# Fitting an antibody to a charged helix on an HMA domain

A helix that displays acids and bases side by side poses an awkward problem: a binder has to accommodate both charges and cover the nonpolar surface between them. The site here, on an HMA domain-containing protein from a Euryarchaeota archaeon, centered on such a helix. The binder was an antibody Fv, numbered sequentially along each chain.

Target: MTTEHVLEVVGMTCGGCSARLQRVFMEKSGIISAEVDHEHGRAIIHADDSVTAHDIMEIVQSTGFDVK

Starting design: VH: EVQLQQSGAELVKPGASVKLSCTASGFTFTSRSMHWVKQRPEQGLEWIGRINPSDGFTRYDPKFQGKATITADTSSNSAYLQVSSLTSEDTAVYYCARDDEEIYGMAYWGQGTSVTVSS VL: DIQMTQTTSSLSASLGDRVTISCRASQDVDDDLNWYQQKPDGTVKLLIYYADNLASGVPSRFSGSGSGTDYSLTISNLEQEDVATYFCQQEDGGKTTFGGGTKLEIK

Computed backbone of the complex, before any changes:
Amino acid sequence: MTTEHVLEVVGMTCGGCSARLQRVFMEKSGIISAEVDHEHGRAIIHADDSVTAHDIMEIVQSTGFDVK
Amino acid sequence: EVQLQQSGAELVKPGASVKLSCTASGFTFTSRSMHWVKQRPEQGLEWIGRINPSDGFTRYDPKFQGKATITADTSSNSAYLQVSSLTSEDTAVYYCARDDEEIYGMAYWGQGTSVTVSS
Amino acid sequence: DIQMTQTTSSLSASLGDRVTISCRASQDVDDDLNWYQQKPDGTVKLLIYYADNLASGVPSRFSGSGSGTDYSLTISNLEQEDVATYFCQQEDGGKTTFGGGTKLEIK
Repeated sequence: MTTEHVLEVVGMTCGGCSARLQRVFMEKSGIISAEVDHEHGRAIIHADDSVTAHDIMEIVQSTGFDVK
Repeated sequence: EVQLQQSGAELVKPGASVKLSCTASGFTFTSRSMHWVKQRPEQGLEWIGRINPSDGFTRYDPKFQGKATITADTSSNSAYLQVSSLTSEDTAVYYCARDDEEIYGMAYWGQGTSVTVSS
Repeated sequence: DIQMTQTTSSLSASLGDRVTISCRASQDVDDDLNWYQQKPDGTVKLLIYYADNLASGVPSRFSGSGSGTDYSLTISNLEQEDVATYFCQQEDGGKTTFGGGTKLEIK
């Protein structure tokens, strides 16, 4: 069963930022897809139910970005 | 200094399996993914798959699903590629590669391991 | 699945020339396009990341350009050491695809 997480991400200032964030997500077990839009500061993550919102926030913060 | 050292050349028979190794030094082994790439004689590069060494999570190109198995051993800082049910199509040079710390691309490459499958 | 096409499989040029190698993606890759150099001895190195950023230690005569589906690698003032095969590469959804490669020779 999958859960959709929609995040407002602060600090993505370039096209490379969104690609890097997606790459970090796609390395993690339980992440099915990650759609990252640096222009609107938005990430849409589909993940297994075992992945919590806290897990998602920690992944974003580990890359040097923040969540509103 | 970052280095990826691959195991030596292999000569193997059809139907067998082979397990190749790639030992990393000069960086935190678990911090970024390791990749395996295949190159048949006079051909281009084919991505096989990747592993996150911190938890063993893998992703594969569909062409290699069920054919290749990627593992990692954090105690020896090594990644492995096992190729099963070998045929002449598996004769190739196999490279390991590692992402840079900023995840821009595969910045570090091993020297390649030649695998020859002969009847 | 994203397919990467390098329509020119081999290219001959003279020392000092300016050479452009093309790569086309089957869909927009949003500048997430890298270039790799493979020397004749098999040595592979990253040249360009994110379409136009030079990797560490890469000479400034290499440059990348393009957007959307169409990307190029340019080598100015061609030198003998640039004899190699050049591959474009993209990553999407945690999976990687290389182009077929363009072999560059000096005539």

The target's helix presented R20, R23 and E27 among the less polar A19, V24 and M26, with a loop and a strand alongside. A script chose the substitutions, and each trial was built on, and compared with, the current lead. All structures and binding outcomes here came from computation, with nothing measured at the bench.

## Trial 1: VH D55→N + VH E102→M

Both acids sat at the fringe, VH D55 grazing target S29 and VH E102 grazing target R20. Replacing them was predicted to impair binding. The variant had no reliable placement on the target. Losing negative charge near a basic patch may have mattered, though such faint contacts explained little.

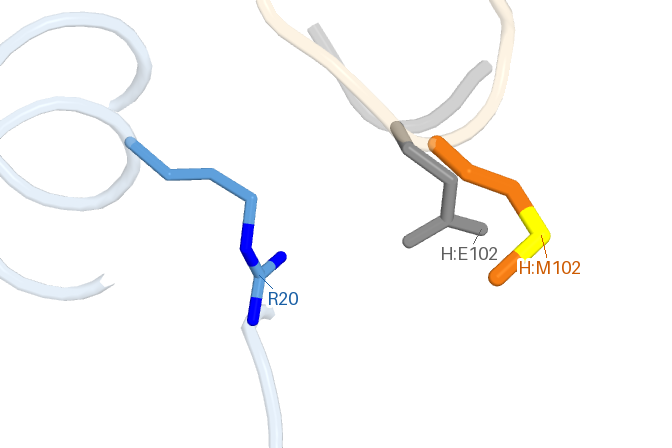
VH E102→M near target R20, overlaid on the earlier pose, with the old side chain gray, the new one orange and target residues blue. Dashes in these pictures mark polar contacts in a single prediction; the text goes by what most predictions agree on, which may be fewer bonds.

## Trial 2: VH F57→M + VL D32→S

VH F57 lay against target E27, K28 and S29, while VL D32 touched target A19 and formed a salt bridge with R23. The result was a predicted loss, with no dependable bound structure. Giving up either the flat ring or the charge partner could have been responsible.

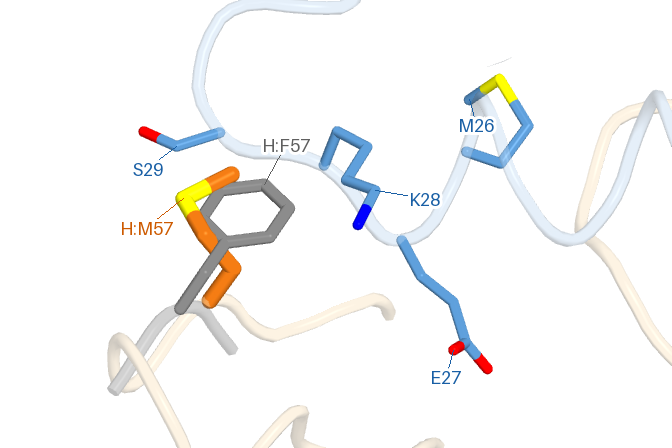
VH F57→M beside target M26, E27, K28 and S29.

## Trial 3: VH R50→K + VH R59→G

VH R50 formed a salt bridge with target E27, and VH R59 hydrogen-bonded to the backbone of target M26 and I31. This pair was expected to reduce affinity, and the docking became uncertain. Lysine offers fewer hydrogen-bonding options than arginine, and glycine has no side chain to reach those carbonyls, so both were plausible causes.

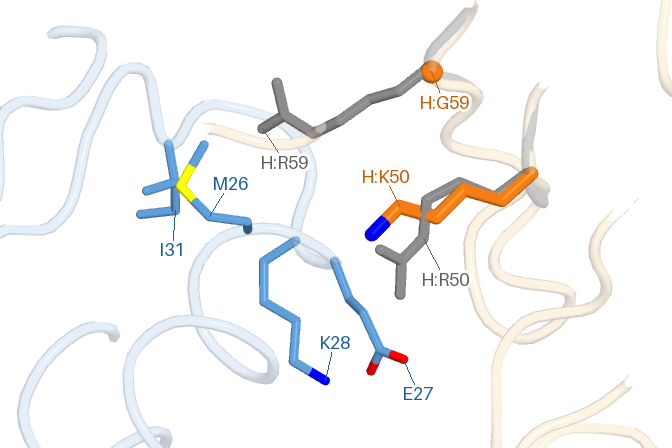
VH R50→K + VH R59→G near target M26, E27, K28 and I31, overlaid on the earlier pose.

## Trial 4: VH S33→V + VH G105→V

VH S33 in CDR-H1 hydrogen-bonded to target E27, whereas VH G105 in CDR-H3 had no consistent contact. The two valines brought a large predicted gain and became part of the current lead.

VH V33 rested against target E27, and VH V105 brushed target R23. Their neighbors shifted too: VH R32 took over the E27 salt bridge from VH R50, which now bonded to the target M26 backbone. VH Y104 settled against target R23 as VH I103 let go of it. The added bulk may have seated the loops better, but neither valine was tested alone.

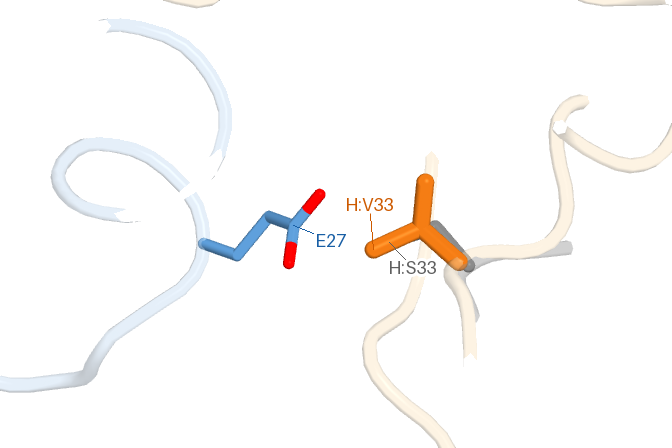
VH S33→V beside target E27.

## Trial 5: VH F57→W + VH Y104→E

VH F57 covered target E27 through S29. VH Y104 lay across target R20, R23 and V24, bonding to R23 through its own backbone. Predicted binding fell sharply, and no trustworthy pose emerged. Tryptophan may have fitted the loop poorly, or glutamate, despite its complementary charge, may have been no match for a ring's broad surface.

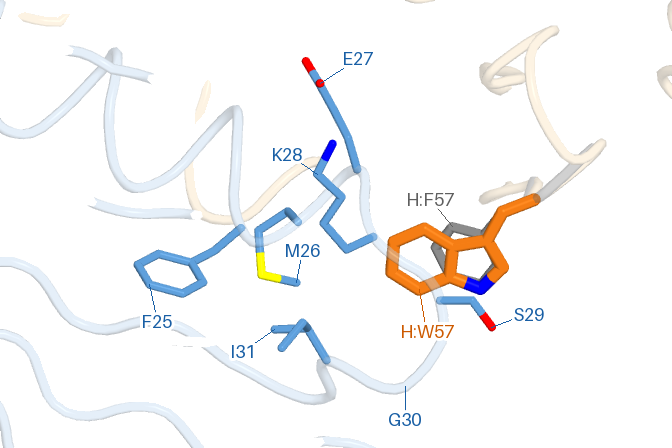
VH F57→W near target F25 through I31, overlaid on the earlier pose.

## Trial 6: VL G93→Q

VL G93 in CDR-L3 made a backbone hydrogen bond to target Q22. Glutamine here was predicted to improve binding, and it joined the current lead. It kept that bond, leaned on target S33 and hydrogen-bonded to the backbone of A34. Its long, neutral amide side chain probably suited the polar groups exposed along the strand.

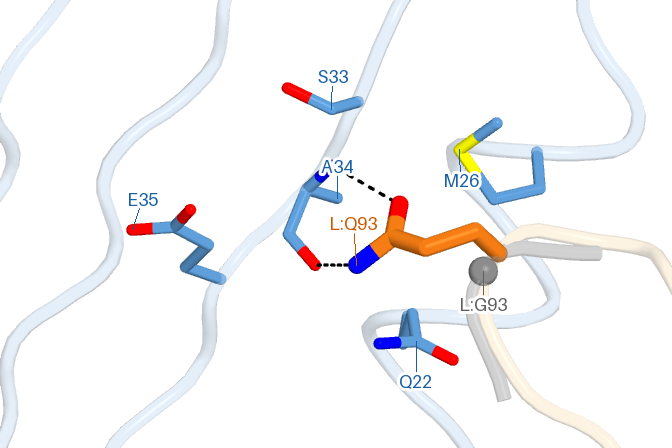
VL G93→Q with target Q22, M26, S33, A34 and E35.

## Trial 7: VL D30→K

VL D30 in CDR-L1 hydrogen-bonded to target H38. Reversing its charge left predicted affinity about the same, so the current lead kept the aspartate. The lysine found no stable partner, suggesting that this peripheral bond contributed little.

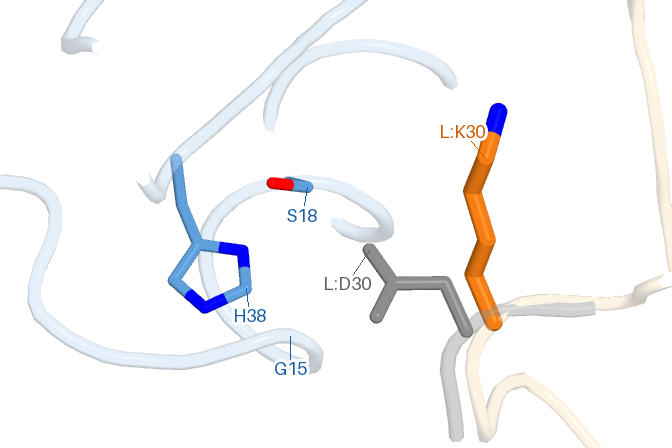
VL D30→K near target G15, S18 and H38.

## Trial 8: VH Y104→F + VL E91→R

VH Y104 spanned target R20, R23 and V24, and VL E91 lay against R23 in a salt bridge. A large predicted loss followed. The phenylalanine preserved the tyrosine's contacts, but VL R91 put a positive charge beside target R23. Repulsion was the likelier cause, although a role for the missing hydroxyl could not be excluded.

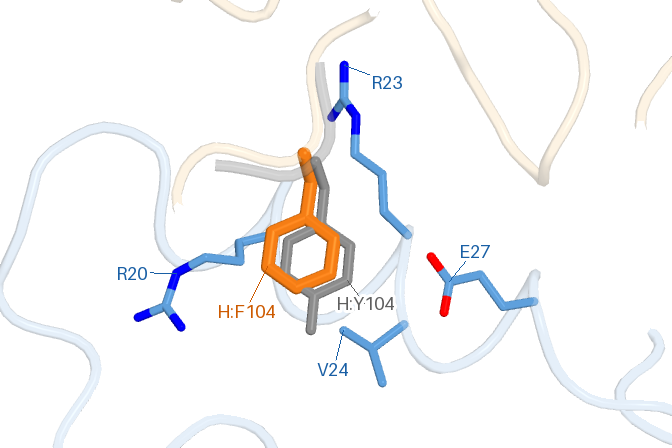
VH Y104→F with target R20, R23, V24 and E27.

## Trial 9: VH R50→S + VL Y50→D

VH R50 bonded to the target M26 backbone, while VL Y50 in CDR-L2 covered target G16 and A19. Together, the substitutions were expected to reduce affinity.

The serine lost touch with the target. VL D50 still met target G16 and gained a salt bridge to R23, but no longer covered A19. Nearby, VL E91 packed less against target R23, and the backbone bond to that arginine passed from VH Y104 to VH I103. The new ion pair apparently could not offset the combined losses.

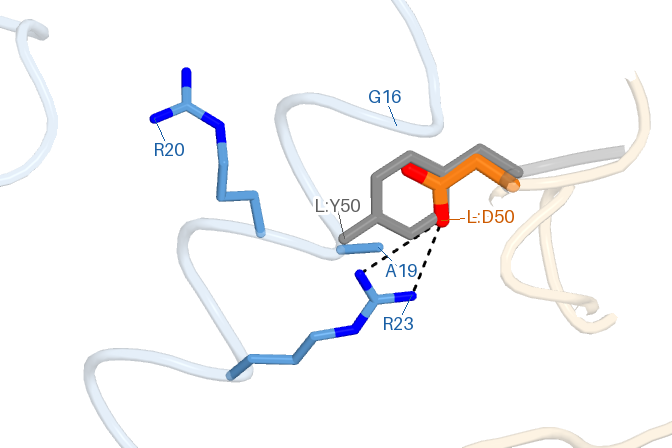
VL Y50→D with target G16, A19, R20 and R23.

## Trial 10: VL Y50→E

This time the tyrosine over target G16 and A19 was changed alone. Glutamate was predicted to impair binding. It touched target G16 and formed a salt bridge with R20 but, like aspartate, left A19. Small residues leave a flat patch on a helix, and a ring covering that patch seemed worth more than an exposed ion pair.

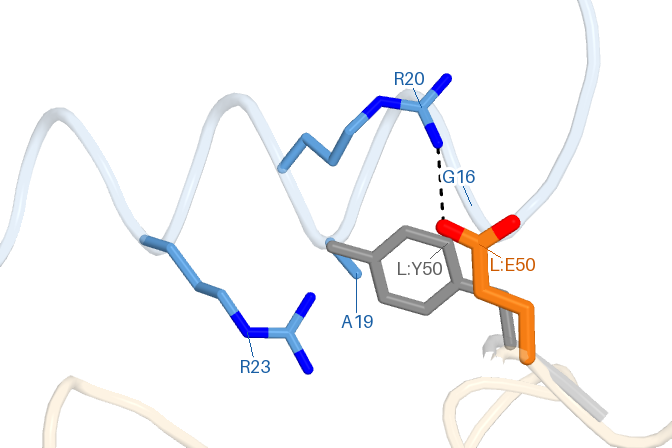
VL Y50→E with target G16, A19, R20 and R23.

## Trial 11: VL D32→E

VL D32 touched target A19 and paired with R23. Lengthening it by one methylene gave a predicted loss. Yet the glutamate kept those interactions and added a hydrogen bond to the A19 backbone, while VL Q93 gained one to target E35. The contacts did not explain this result, though a longer side chain can cost more to hold in place.

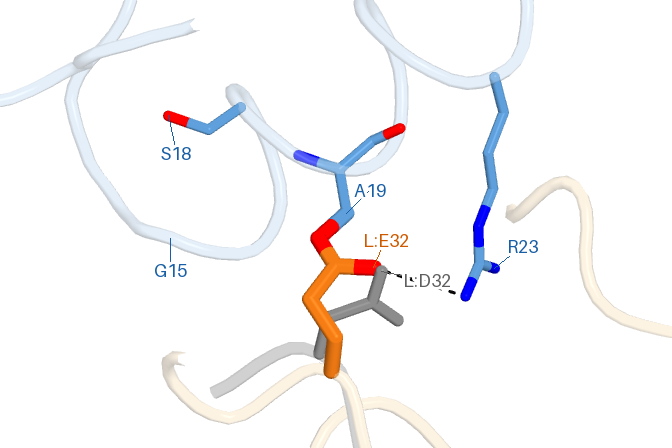
VL D32→E with target G15, S18, A19 and R23.

## Trial 12: VH R32→G + VL E91→G

In the current lead, VH R32 now only skimmed target E27, while VL E91 retained its salt bridge with target R23. The double glycine was expected to reduce affinity greatly. VH G32 had no lasting contact, and VL G91 scarcely reached target Q22 and R23. As in trial 8, the broken salt bridge was the main suspect, though glycines may also have loosened the loops.

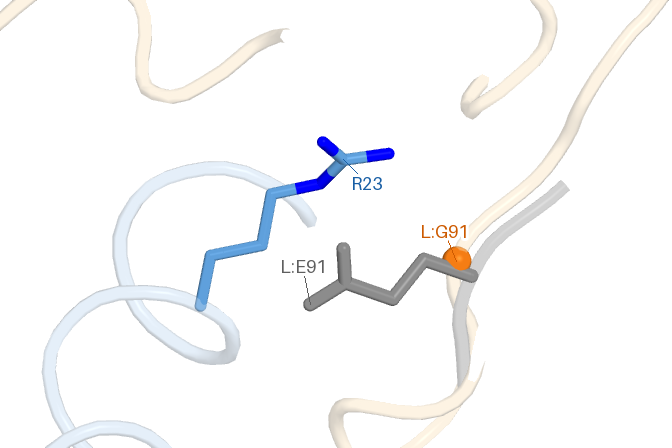
VL E91→G beside target R23.

## Trial 13: VH E102→R + VH I103→K

These CDR-H3 neighbors each made only glancing contact with target R20. The predicted loss was large, and the complex could not be modelled with confidence. Added positive charge facing the target's arginines probably caused repulsion, which can act without close packing.

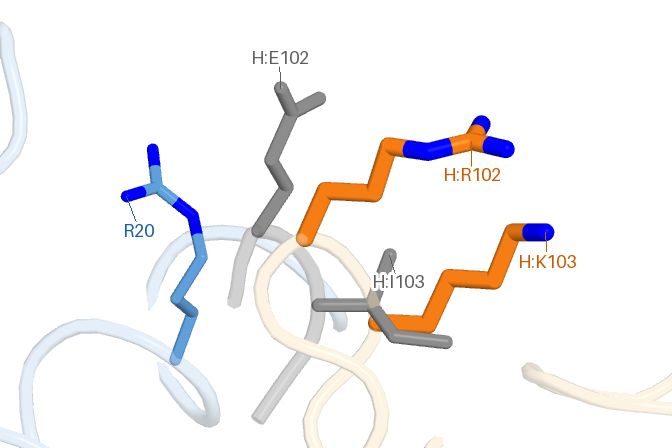
VH E102→R + VH I103→K near target R20.

## Trial 14: VH D55→N + VH Y104→N

VH D55 lightly touched target S29, and VH Y104 covered target R20, R23 and V24. The asparagines were predicted to impair binding severely, leaving no convincing pose. Losing the ring was a likely cause, echoing trial 5, but VH D55→N had also featured in the predicted loss of trial 1.

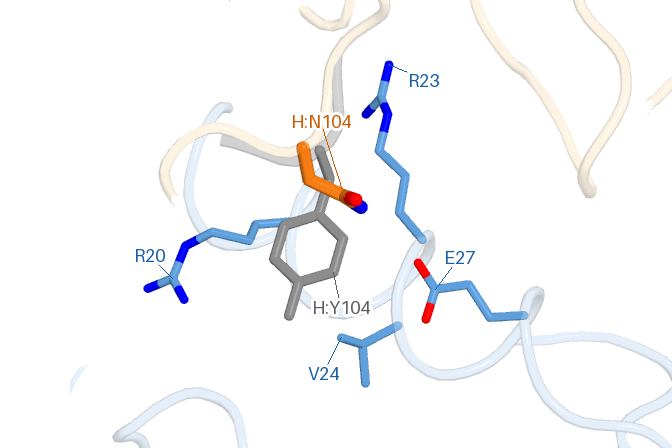
VH Y104→N near target R20, R23, V24 and E27, overlaid on the earlier pose.

## Trial 15: VL Q93→F + VL G94→W

VL Q93 touched target Q22, S33 and A34, and VL G94 just reached target M26. Installing the aromatics produced a large predicted loss. VL F93 spread over target M26 and I31 through A34, while VL W94 hardly met I32. The glutamine's hydrogen bonds vanished, as did those from VH R59 to the target backbone. The extra bulk may have covered polar groups while displacing their partners.

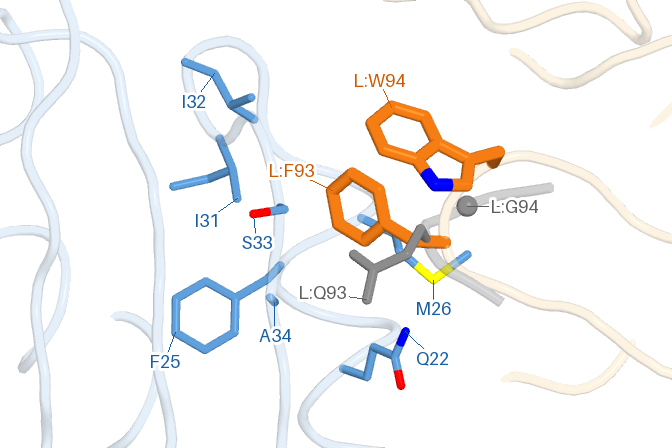
VL Q93→F + VL G94→W with target Q22, F25, M26 and I31 through A34.

## The final design

The best design overall came from trial 6 and carried VH S33→V + VH G105→V + VL G93→Q. It showed a large predicted gain over the start, with moderate confidence in its modelled interface.

Final design: VH: EVQLQQSGAELVKPGASVKLSCTASGFTFTSRVMHWVKQRPEQGLEWIGRINPSDGFTRYDPKFQGKATITADTSSNSAYLQVSSLTSEDTAVYYCARDDEEIYVMAYWGQGTSVTVSS VL: DIQMTQTTSSLSASLGDRVTISCRASQDVDDDLNWYQQKPDGTVKLLIYYADNLASGVPSRFSGSGSGTDYSLTISNLEQEDVATYFCQQEDQGKTTFGGGTKLEIK

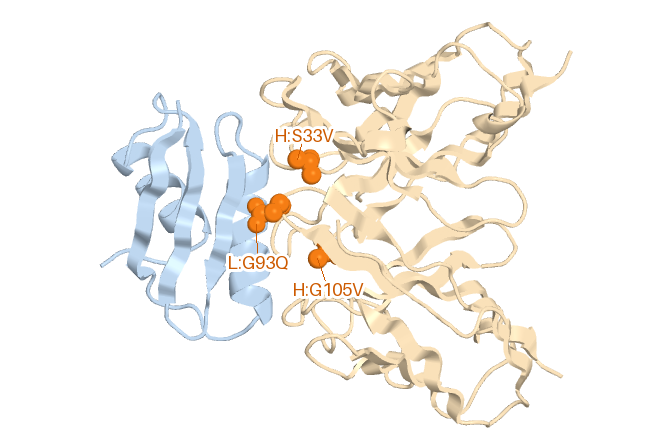
The final complex, with the target pale blue, the binder pale orange and side chains that differ from the start as orange spheres.

## What this target wants from a binder

The predictions favored surrounding target R23 with acids at VL 32 and VL 91, the former preferably aspartate, and an aromatic ring at VH 104. They also favored tyrosine at VL 50 over target G16 and A19, and valines at VH 33 and VH 105, taken as a pair.

Toward the loop and strand, the preferred design had glutamine at VL 93 and arginines at VH 50 and VH 59 bonding to target backbone, with phenylalanine at VH 57 against the loop. Only the glutamine was tested alone. VL 30 tolerated a charge reversal.

The predictions argued against positive charge facing target R20 and R23, bulky aromatics at VL 93 and VL 94 together, and trading a well-placed ring for an extra salt bridge.